User: The target is the probable calcium-binding protein CML10 from Malvaceae: MALTDVDPNCRRVGGNGTSKPKHAPLPLSKEQLKEVFRRSDSNKDGRLSKEELKKAFNELGSRVPVFRTLAALHHADENGDGYVSEDELDAVVQYAVGLRYAK

The starting design is a 79-residue minibinder: SYALRRRIAELEAELARREQRIVNAAEAMARRVEKMIKRMSRRMADRLLLMLDREYQSMYDYVTDLYDARIDRLEALLN

Backbone model:
């Protein structure tokens, strides 16, 4: 295990690296991107809440994920219930591809 | 040295606070616009959300870059 001065959520890279990661700019496959969203379903209810979508966009490197979250929900939530079901997940992925998270 | 390490820690704490304020402001704005976008055309809602995303992300990145540059200079003095 690595020991650091900065504990829980992030590690500051000193000395040798770039200043530090701001976000993850490398593109993913569509399948990898879909898996990021799928695993964000923390309560395993088969759908993604707004909060779970924010977590996913944060994991993808967005430091201010809330507006991308609303946009993804607006594109994907066809029945207007405020959640993204497994059936609607492809629309979220398509939106995220348009933001260049995947190729 | 211990004085430089202390100054770096102070800058990191101030950066974290400023970053959190920007995130909190974005969250508050998002709550306000969430109701508005339901009454807009899809095209208008997309444009508003894209504009807000770009503005808040740009502000966050500017603050982070500013503090990172200051911290990097101090860290270079430790080596």
């Amino acid at each position: 295990m690595a020991l650091t001065d900065v504990d829980p959520n992030c590690r500051r890279v000193g000395g040798n690296g770039t200043s530090k990661p701001k976000h993850a700019p490398l593109p993913l496959s569509k399948e990898q991107l879909k898996e990021v969203f799928r695993r964000s379903d923390s309560n395993k209810d088969g759908r993604l809440s707004k909060e779970e979508l924010k977590k996913a966009f944060n994991e993808l490197g967005s430091r201010v994920p809330v507006f991308r979250t609303l946009a993804a929900l607006h594109h994907a939530d066809e029945n207007g219930d405020g959640y993204v079901s497994e059936d609607e997940l492809d629309a979220v992925v398509q939106y995220a591809v348009g933001l260049r998270y995947a190729k | 040295s211990y004085a430089l390490r202390r100054r770096i820690a102070e800058l990191e704490a101030e950066l974290a606070r400023r970053e959190q304020r920007i995130v909190n402001a974005a969250e508050a704005m998002a709550r306000r616009v969430e109701k508005m976008i339901k009454r807009m055309s899809r095209r208008m809602a997309d444009r508003l959300l894209l504009m807000l995303d770009r503005e808040y992300q740009s502000m966050y990145d500017y603050v982070t870059d500013l503090y990172d540059a200051r911290i990097d200079r101090l860290e270079a003095l430790l080596n």

Where do they meet?

Expert: The binder's two helices lie against a largely helical stretch of the target. Target Phe67 is central, surrounded by binder Ala26, Met29, Ala30, Leu52 and Tyr56. Target Val66, Leu70 and Ala71 extend this nonpolar patch, while Lys50, Lys54 and Arg68 around it pair with acidic binder residues. All structures and binding changes here are computed, not measured.

User: What does R42Y/Q57H/Y60W do to the binder?

Expert: Arg42 grazes target His74 and His75, Gln57 grazes target Ser62 through Val64, and Tyr60 rests on target Arg63 and Val64. The step is predicted to be tolerated without a gain, so the starting design remains the current lead. Tyr42 hydrogen-bonds to target His74 and His57 to target Ser62, while Trp60 loses target Val64. Gains and losses may cancel.

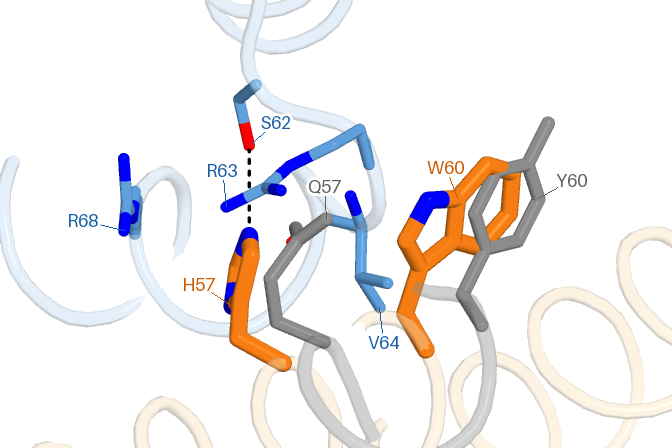
Q57H and Y60W near target Ser62, Arg63 and Val64, with old side chains gray, new ones orange and target residues blue. Dashes in these pictures mark polar contacts in a single prediction; the text goes by what most predictions agree on, which may be fewer bonds.

User: What about D46L/Y56K/N79F?

Expert: Asp46 hydrogen-bonds to target His75, Tyr56 lies against target Phe67, and Asn79 has no lasting contact. The variant underperforms badly in silico, with no reliable placement on the target. Losing a hydrogen bond and an aromatic contact could each contribute.

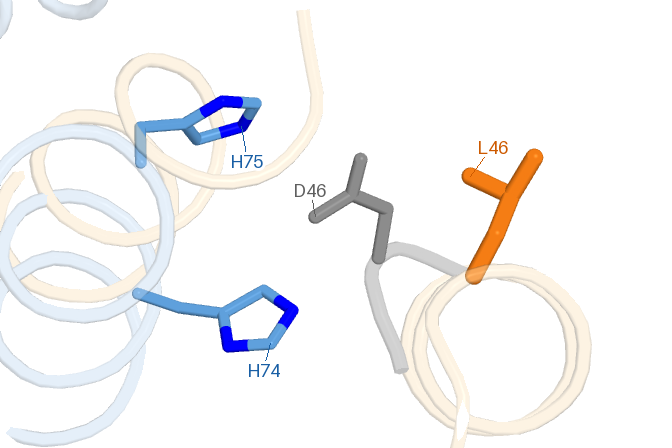
D46L overlaid on the earlier pose, by target His74 and His75.

User: And E27P/V33S/E34L/D65S?

Expert: Glu27, Glu34 and Asp65 form salt bridges with target Lys54, Lys50 and Lys22 respectively, and Val33 brushes target Leu70. This is predicted to be severely damaging, leaving the binding mode uncertain. Those charge pairs become impossible, and proline probably disturbs the first helix.

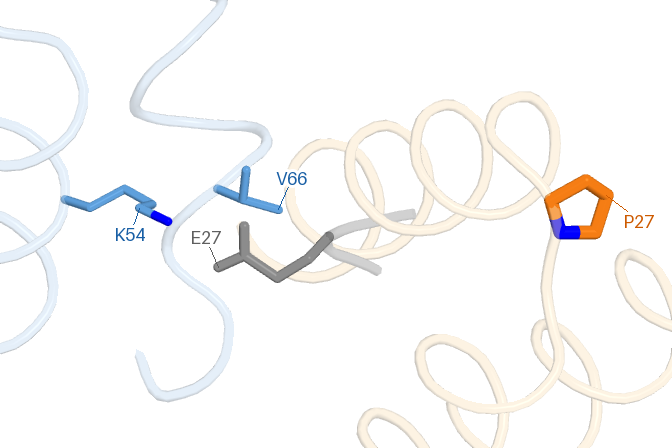
E27P overlaid on the earlier pose, by target Lys54 and Val66.

User: How does E12G/E27D/A30P/L49I fare?

Expert: Glu12 grazes target Arg12, and Glu27 pairs with target Lys54. Ala30 sits against target Val66 and Phe67, and Leu49 against target Leu70 and Ala71. The step underperforms heavily in silico, and no dependable complex emerges. A proline inside the contacting helix is a plausible cause, though it is not isolated.

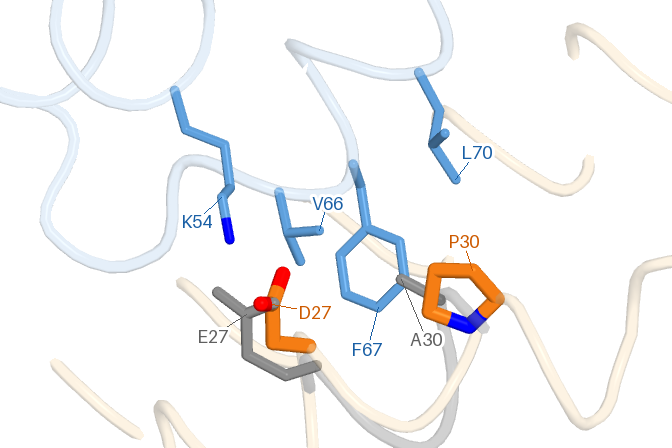
E27D and A30P overlaid on the earlier pose, by target Lys54, Val66 and Phe67.

User: What happens with E27Q/L49E/Q57R?

Expert: Glu27 bridges to target Lys54, Leu49 covers target Leu70 and Ala71, and Gln57 skims the target loop at Arg63. The predicted damage is large, with no trustworthy pose. Glutamine cannot keep the salt bridge, and Glu49 would likely bury a charge against nonpolar surface.

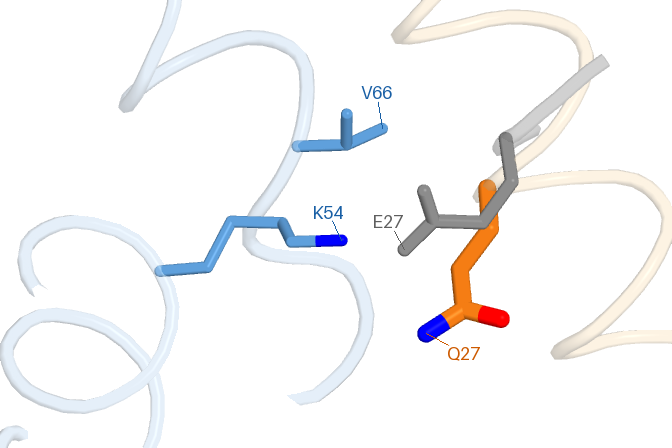
E27Q overlaid on the earlier pose, by target Lys54 and Val66.

User: And with E12S/R42Q/L49E/L52W?

Expert: Glu12 and Arg42 make only glancing contacts, whereas Leu49 meets target Leu70 and Ala71, and Leu52 meets target Phe67. In silico this greatly underperforms the current lead. Its contacts are uncertain, but the charge at binder position 49 is again a suspect.

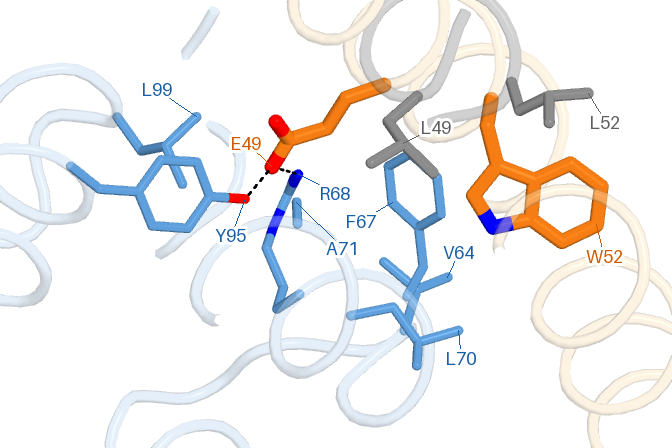
L49E and L52W near target Phe67, Leu70 and Ala71.

User: What of E12R/L49K/Q57F/D65G?

Expert: Glu12 and Gln57 touch the target lightly, Leu49 lies on its nonpolar patch, and Asp65 pairs with target Lys22. The step is predicted to be highly damaging and yields no settled arrangement. Lysine seems no better suited to position 49 than glutamate, although the other substitutions may share the blame.

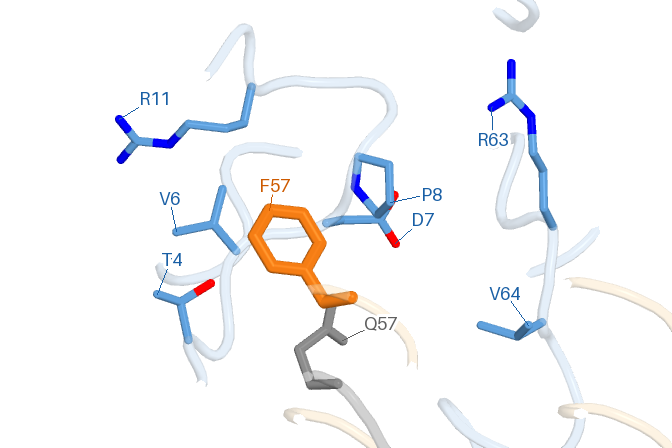
Q57F near target Arg11, Arg63 and Val64.

User: How about E27R/D53Y/Y60W/E75D?

Expert: Glu27 and Asp53 form salt bridges with target Lys54 and Arg68, Tyr60 rests on target Arg63 and Val64, and Glu75 has no stable partner. The variant underperforms by a wide margin in silico and cannot be placed reliably. Trp60 appears in an earlier tolerated step, so the lost bridges and an arginine facing target Lys54 are likelier causes.

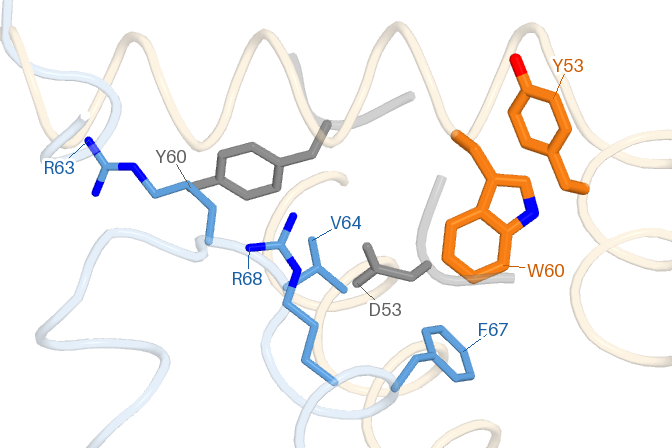
D53Y and Y60W overlaid on the earlier pose, by target Arg63, Val64 and Arg68.

User: What does A26L/A30Q/N79F do?

Expert: Both alanines sit against target Phe67, Ala30 also meets target Val66, and Asn79 has no regular contact. Severe damage is predicted, without a credible complex. The first helix probably approaches too closely here to accommodate larger side chains.

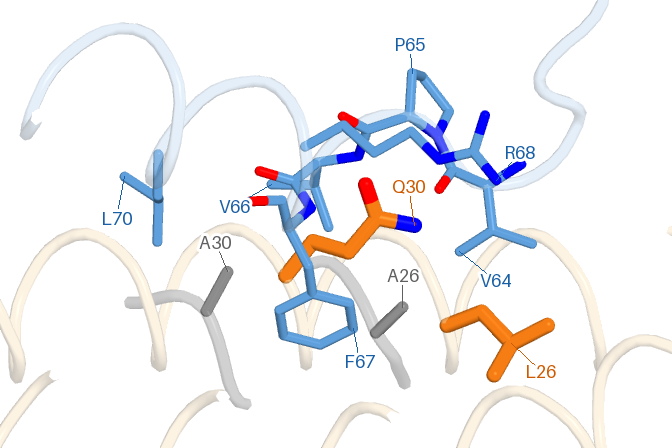
A30Q and A26L overlaid on the earlier pose, by target Val66 and Phe67.

User: And A30G/R42L/L50N?

Expert: Ala30 contacts target Val66 and Phe67, Arg42 grazes target His74 and His75, and Leu50 has no lasting contact. This step outperforms the starting design in silico and becomes the current lead. Leu42 settles against both histidines, Asn50 brushes target Arg68, and Gly30 only skims the patch, while Leu49 gains contact with target Phe67. Glycine may allow a closer fit, and leucine may suit the histidine rings, but no substitution can be credited separately.

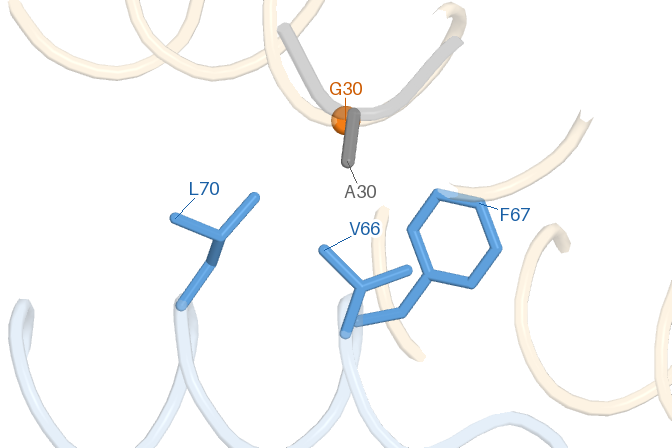
A30G near target Val66, Phe67 and Leu70.

User: How does L52W/D53H/R54I compare with that lead?

Expert: Leu52 and Asp53 touch target Phe67, Asp53 also pairs with target Arg68, and Arg54 has no stable partner. The variant underperforms sharply in silico, its pose unresolved. Histidine cannot supply the negative charge that target Arg68 appears to favor.

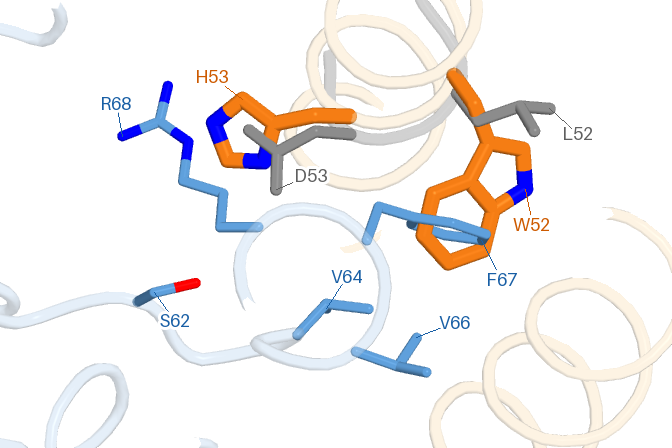
D53H and L52W overlaid on the earlier pose, by target Phe67 and Arg68.

User: What about V23D/E34W/Y56L/Y67E?

Expert: Val23 grazes target Arg63, Glu34 pairs with target Lys50 and touches Leu70, and Tyr56 meets target Phe67. The binder's own Tyr67 has no regular contact. This is predicted to be very damaging, with no dependable placement. The lost salt bridge and the lost ring at position 56 are both plausible reasons.

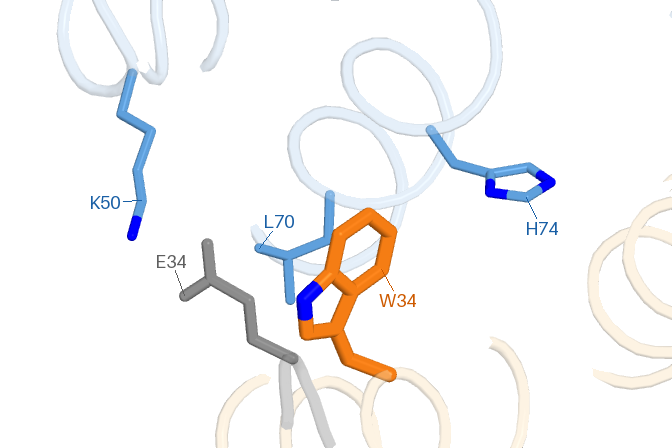
E34W near target Lys50, Leu70 and His74.

User: And A26L/E27V/Q57H/I71V?

Expert: Ala26 touches target Phe67, Glu27 engages target Lys54 and Val66, and Gln57 and Ile71 make marginal contacts. The step underperforms drastically in silico, and its interface is uncertain. Crowding at position 26 and loss of the acid at 27 would both fit earlier results.

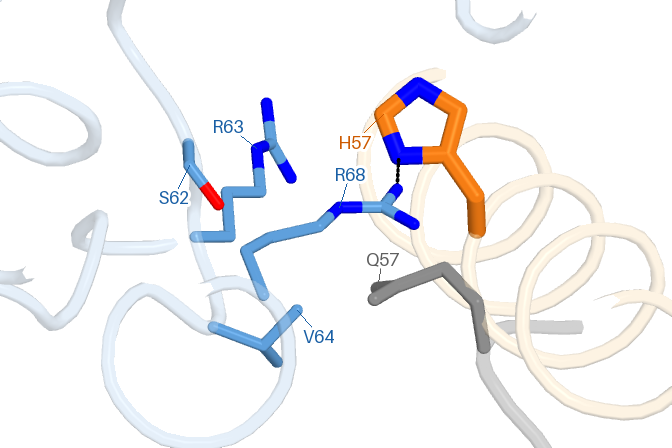
Q57H near target Ser62, Arg63 and Val64.

User: What comes of A26S/L42H/Y60I?

Expert: Ala26 lies on target Phe67, Leu42 on target His74 and His75, and Tyr60 on target Arg63 and Val64. The variant performs about equally in silico, so the current lead stays. Ser26 touches target Val64 and Phe67, His42 adds a hydrogen bond to target His74, and Ile60 retains only target Arg63. Binder Glu19 and Ile37 also gain contacts, with no net benefit. Serine is presumably small enough to fit.

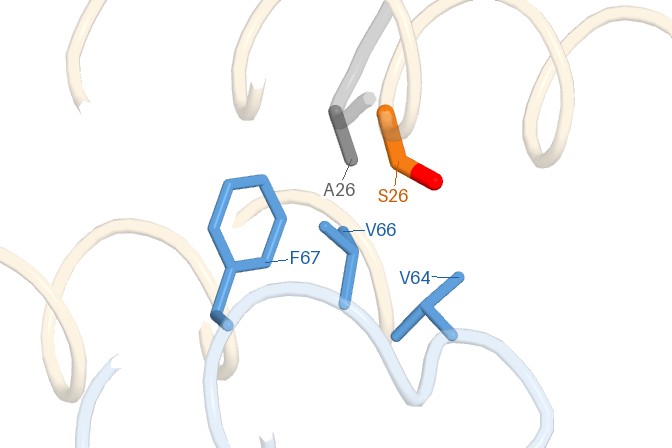
A26S near target Val64, Val66 and Phe67.

User: How does A26I/L49V/Y56H/D72H fare?

Expert: Ala26, Leu49 and Tyr56 all contact target Phe67, Leu49 also reaches target Leu70 and Ala71, and Asp72 pairs with target Lys20. The step is predicted to be damaging, though less so than the earlier losses. Ile26, Val49 and His56 still touch target Phe67, but Val49 trades target Leu70 for Arg68, His72 loses the salt bridge, and Tyr60 loses target Val64. These changes apparently outweigh new contacts from binder Val33 and Ile37.

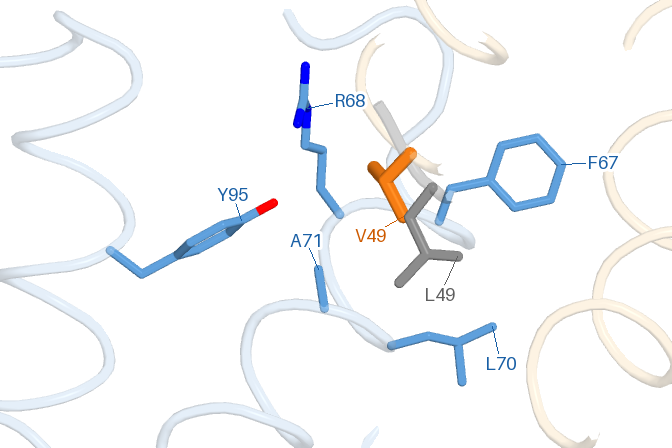
L49V near target Phe67, Arg68, Leu70 and Ala71.

User: What happens with L52W/R54I/E55R/Q57E?

Expert: Leu52 rests on target Phe67, Gln57 skims target Ser62 through Val64, and neither Arg54 nor Glu55 has a lasting contact. This is predicted to be advantageous and becomes the current lead. Glu57 hydrogen-bonds to target Ser62 and the backbone of Arg63 and Val64, Trp52 keeps the contact with target Phe67, and Ile54 and Arg55 remain unengaged. Elsewhere, Glu19 pairs with target Arg11, Asn50 hydrogen-bonds to target Arg68, and Tyr56 reaches target Val64.

A carboxylate accepts hydrogen bonds well from backbone amides, so Glu57 may anchor the loop, though its effect is not isolated. Since Trp52 and Ile54 are acceptable here, D53H looks the likelier culprit in L52W/D53H/R54I.

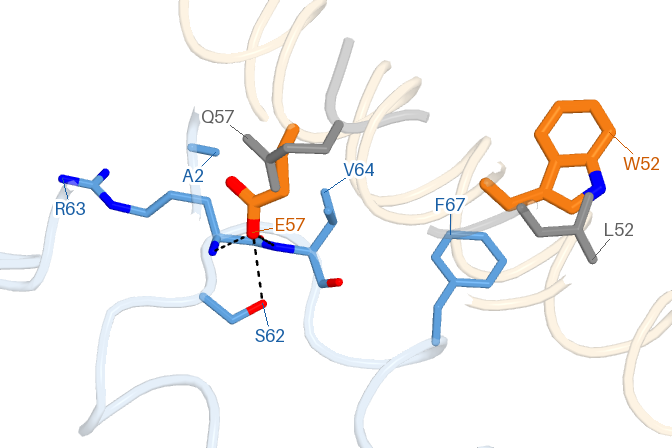
Q57E and L52W near target Ser62, Arg63, Val64 and Phe67.

User: What about L15E/I37W/D46Q?

Expert: Leu15 lies against target Arg11, Ile37 brushes target Leu70 and His74, and Asp46 hydrogen-bonds to target His75. The variant greatly underperforms the current lead in silico, with no reliable pose. Tryptophan may crowd the interface, or glutamine may be a poor replacement for Asp46; the contacts cannot settle it.

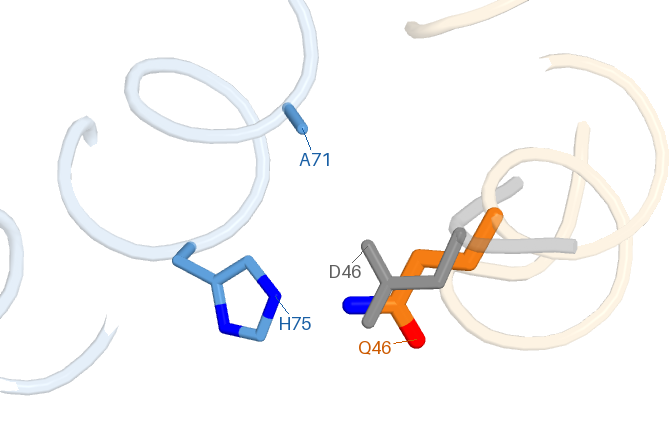
D46Q overlaid on the earlier pose, by target Ala71 and His75.

User: And E27D/S41E/L42Y/I71W?

Expert: Glu27 bridges to target Lys54, Leu42 covers target His74 and His75, and Ser41 and Ile71 graze target His74 and Arg12 respectively. Heavy damage is predicted, and the binding mode is unclear. Tyr42 is tolerated in an earlier combination, whereas Asp27 recurs in a large loss. Aspartate may be too short despite its charge, though Glu41 or Trp71 could also matter.

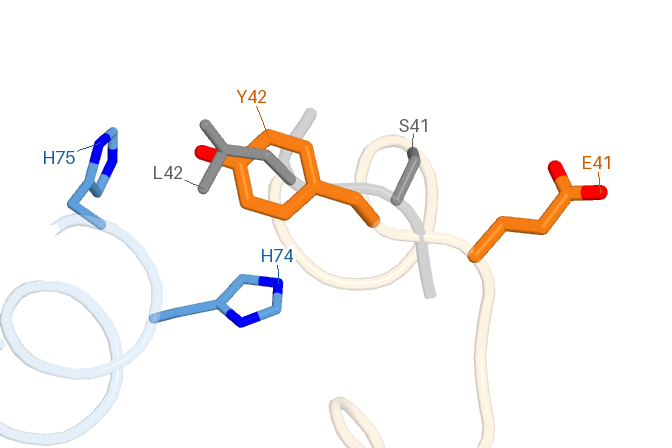
L42Y and S41E overlaid on the earlier pose, by target His74 and His75.

User: Which design is best overall?

Expert: The best predicted design carries A30G/R42L/L50N/L52W/R54I/E55R/Q57E: SYALRRRIAELEAELARREQRIVNAAEAMGRRVEKMIKRMSLRMADRLLNMWDIRYESMYDYVTDLYDARIDRLEALLN

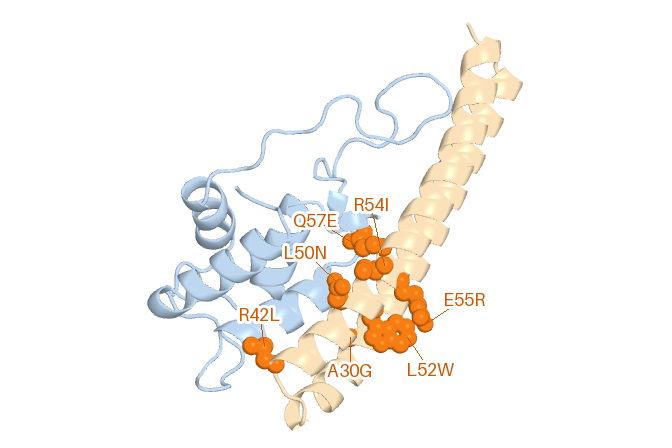
The final complex, with the target pale blue, the binder pale orange and side chains that differ from the start as orange spheres.

User: What does this target want from a binder?

Expert: The predictions favor a snug, mostly nonpolar cradle for target Phe67: small residues at binder positions 26 and 30, methionine at 29, leucine at 49, leucine or tryptophan at 52, and tyrosine at 56.

Around it, they favor acids facing the target's basic residues: Glu27 to Lys54, Glu34 to Lys50 and Asp53 to Arg68. In the best design, Glu19 also pairs with target Arg11, and Glu12, Asp68 and Asp72 with target Arg12. Glu57 hydrogen-bonds to the target's Ser62 loop, while Leu42 and Asp46 meet its His74 and His75 region. Binder positions 42 and 60 appear relatively permissive.

The predictions disfavor proline in the first helix, bulk at 26 or 30, charge at 49, and replacing the acids at 27, 34, 46 or 53. Because every step combines substitutions, these preferences remain inferences.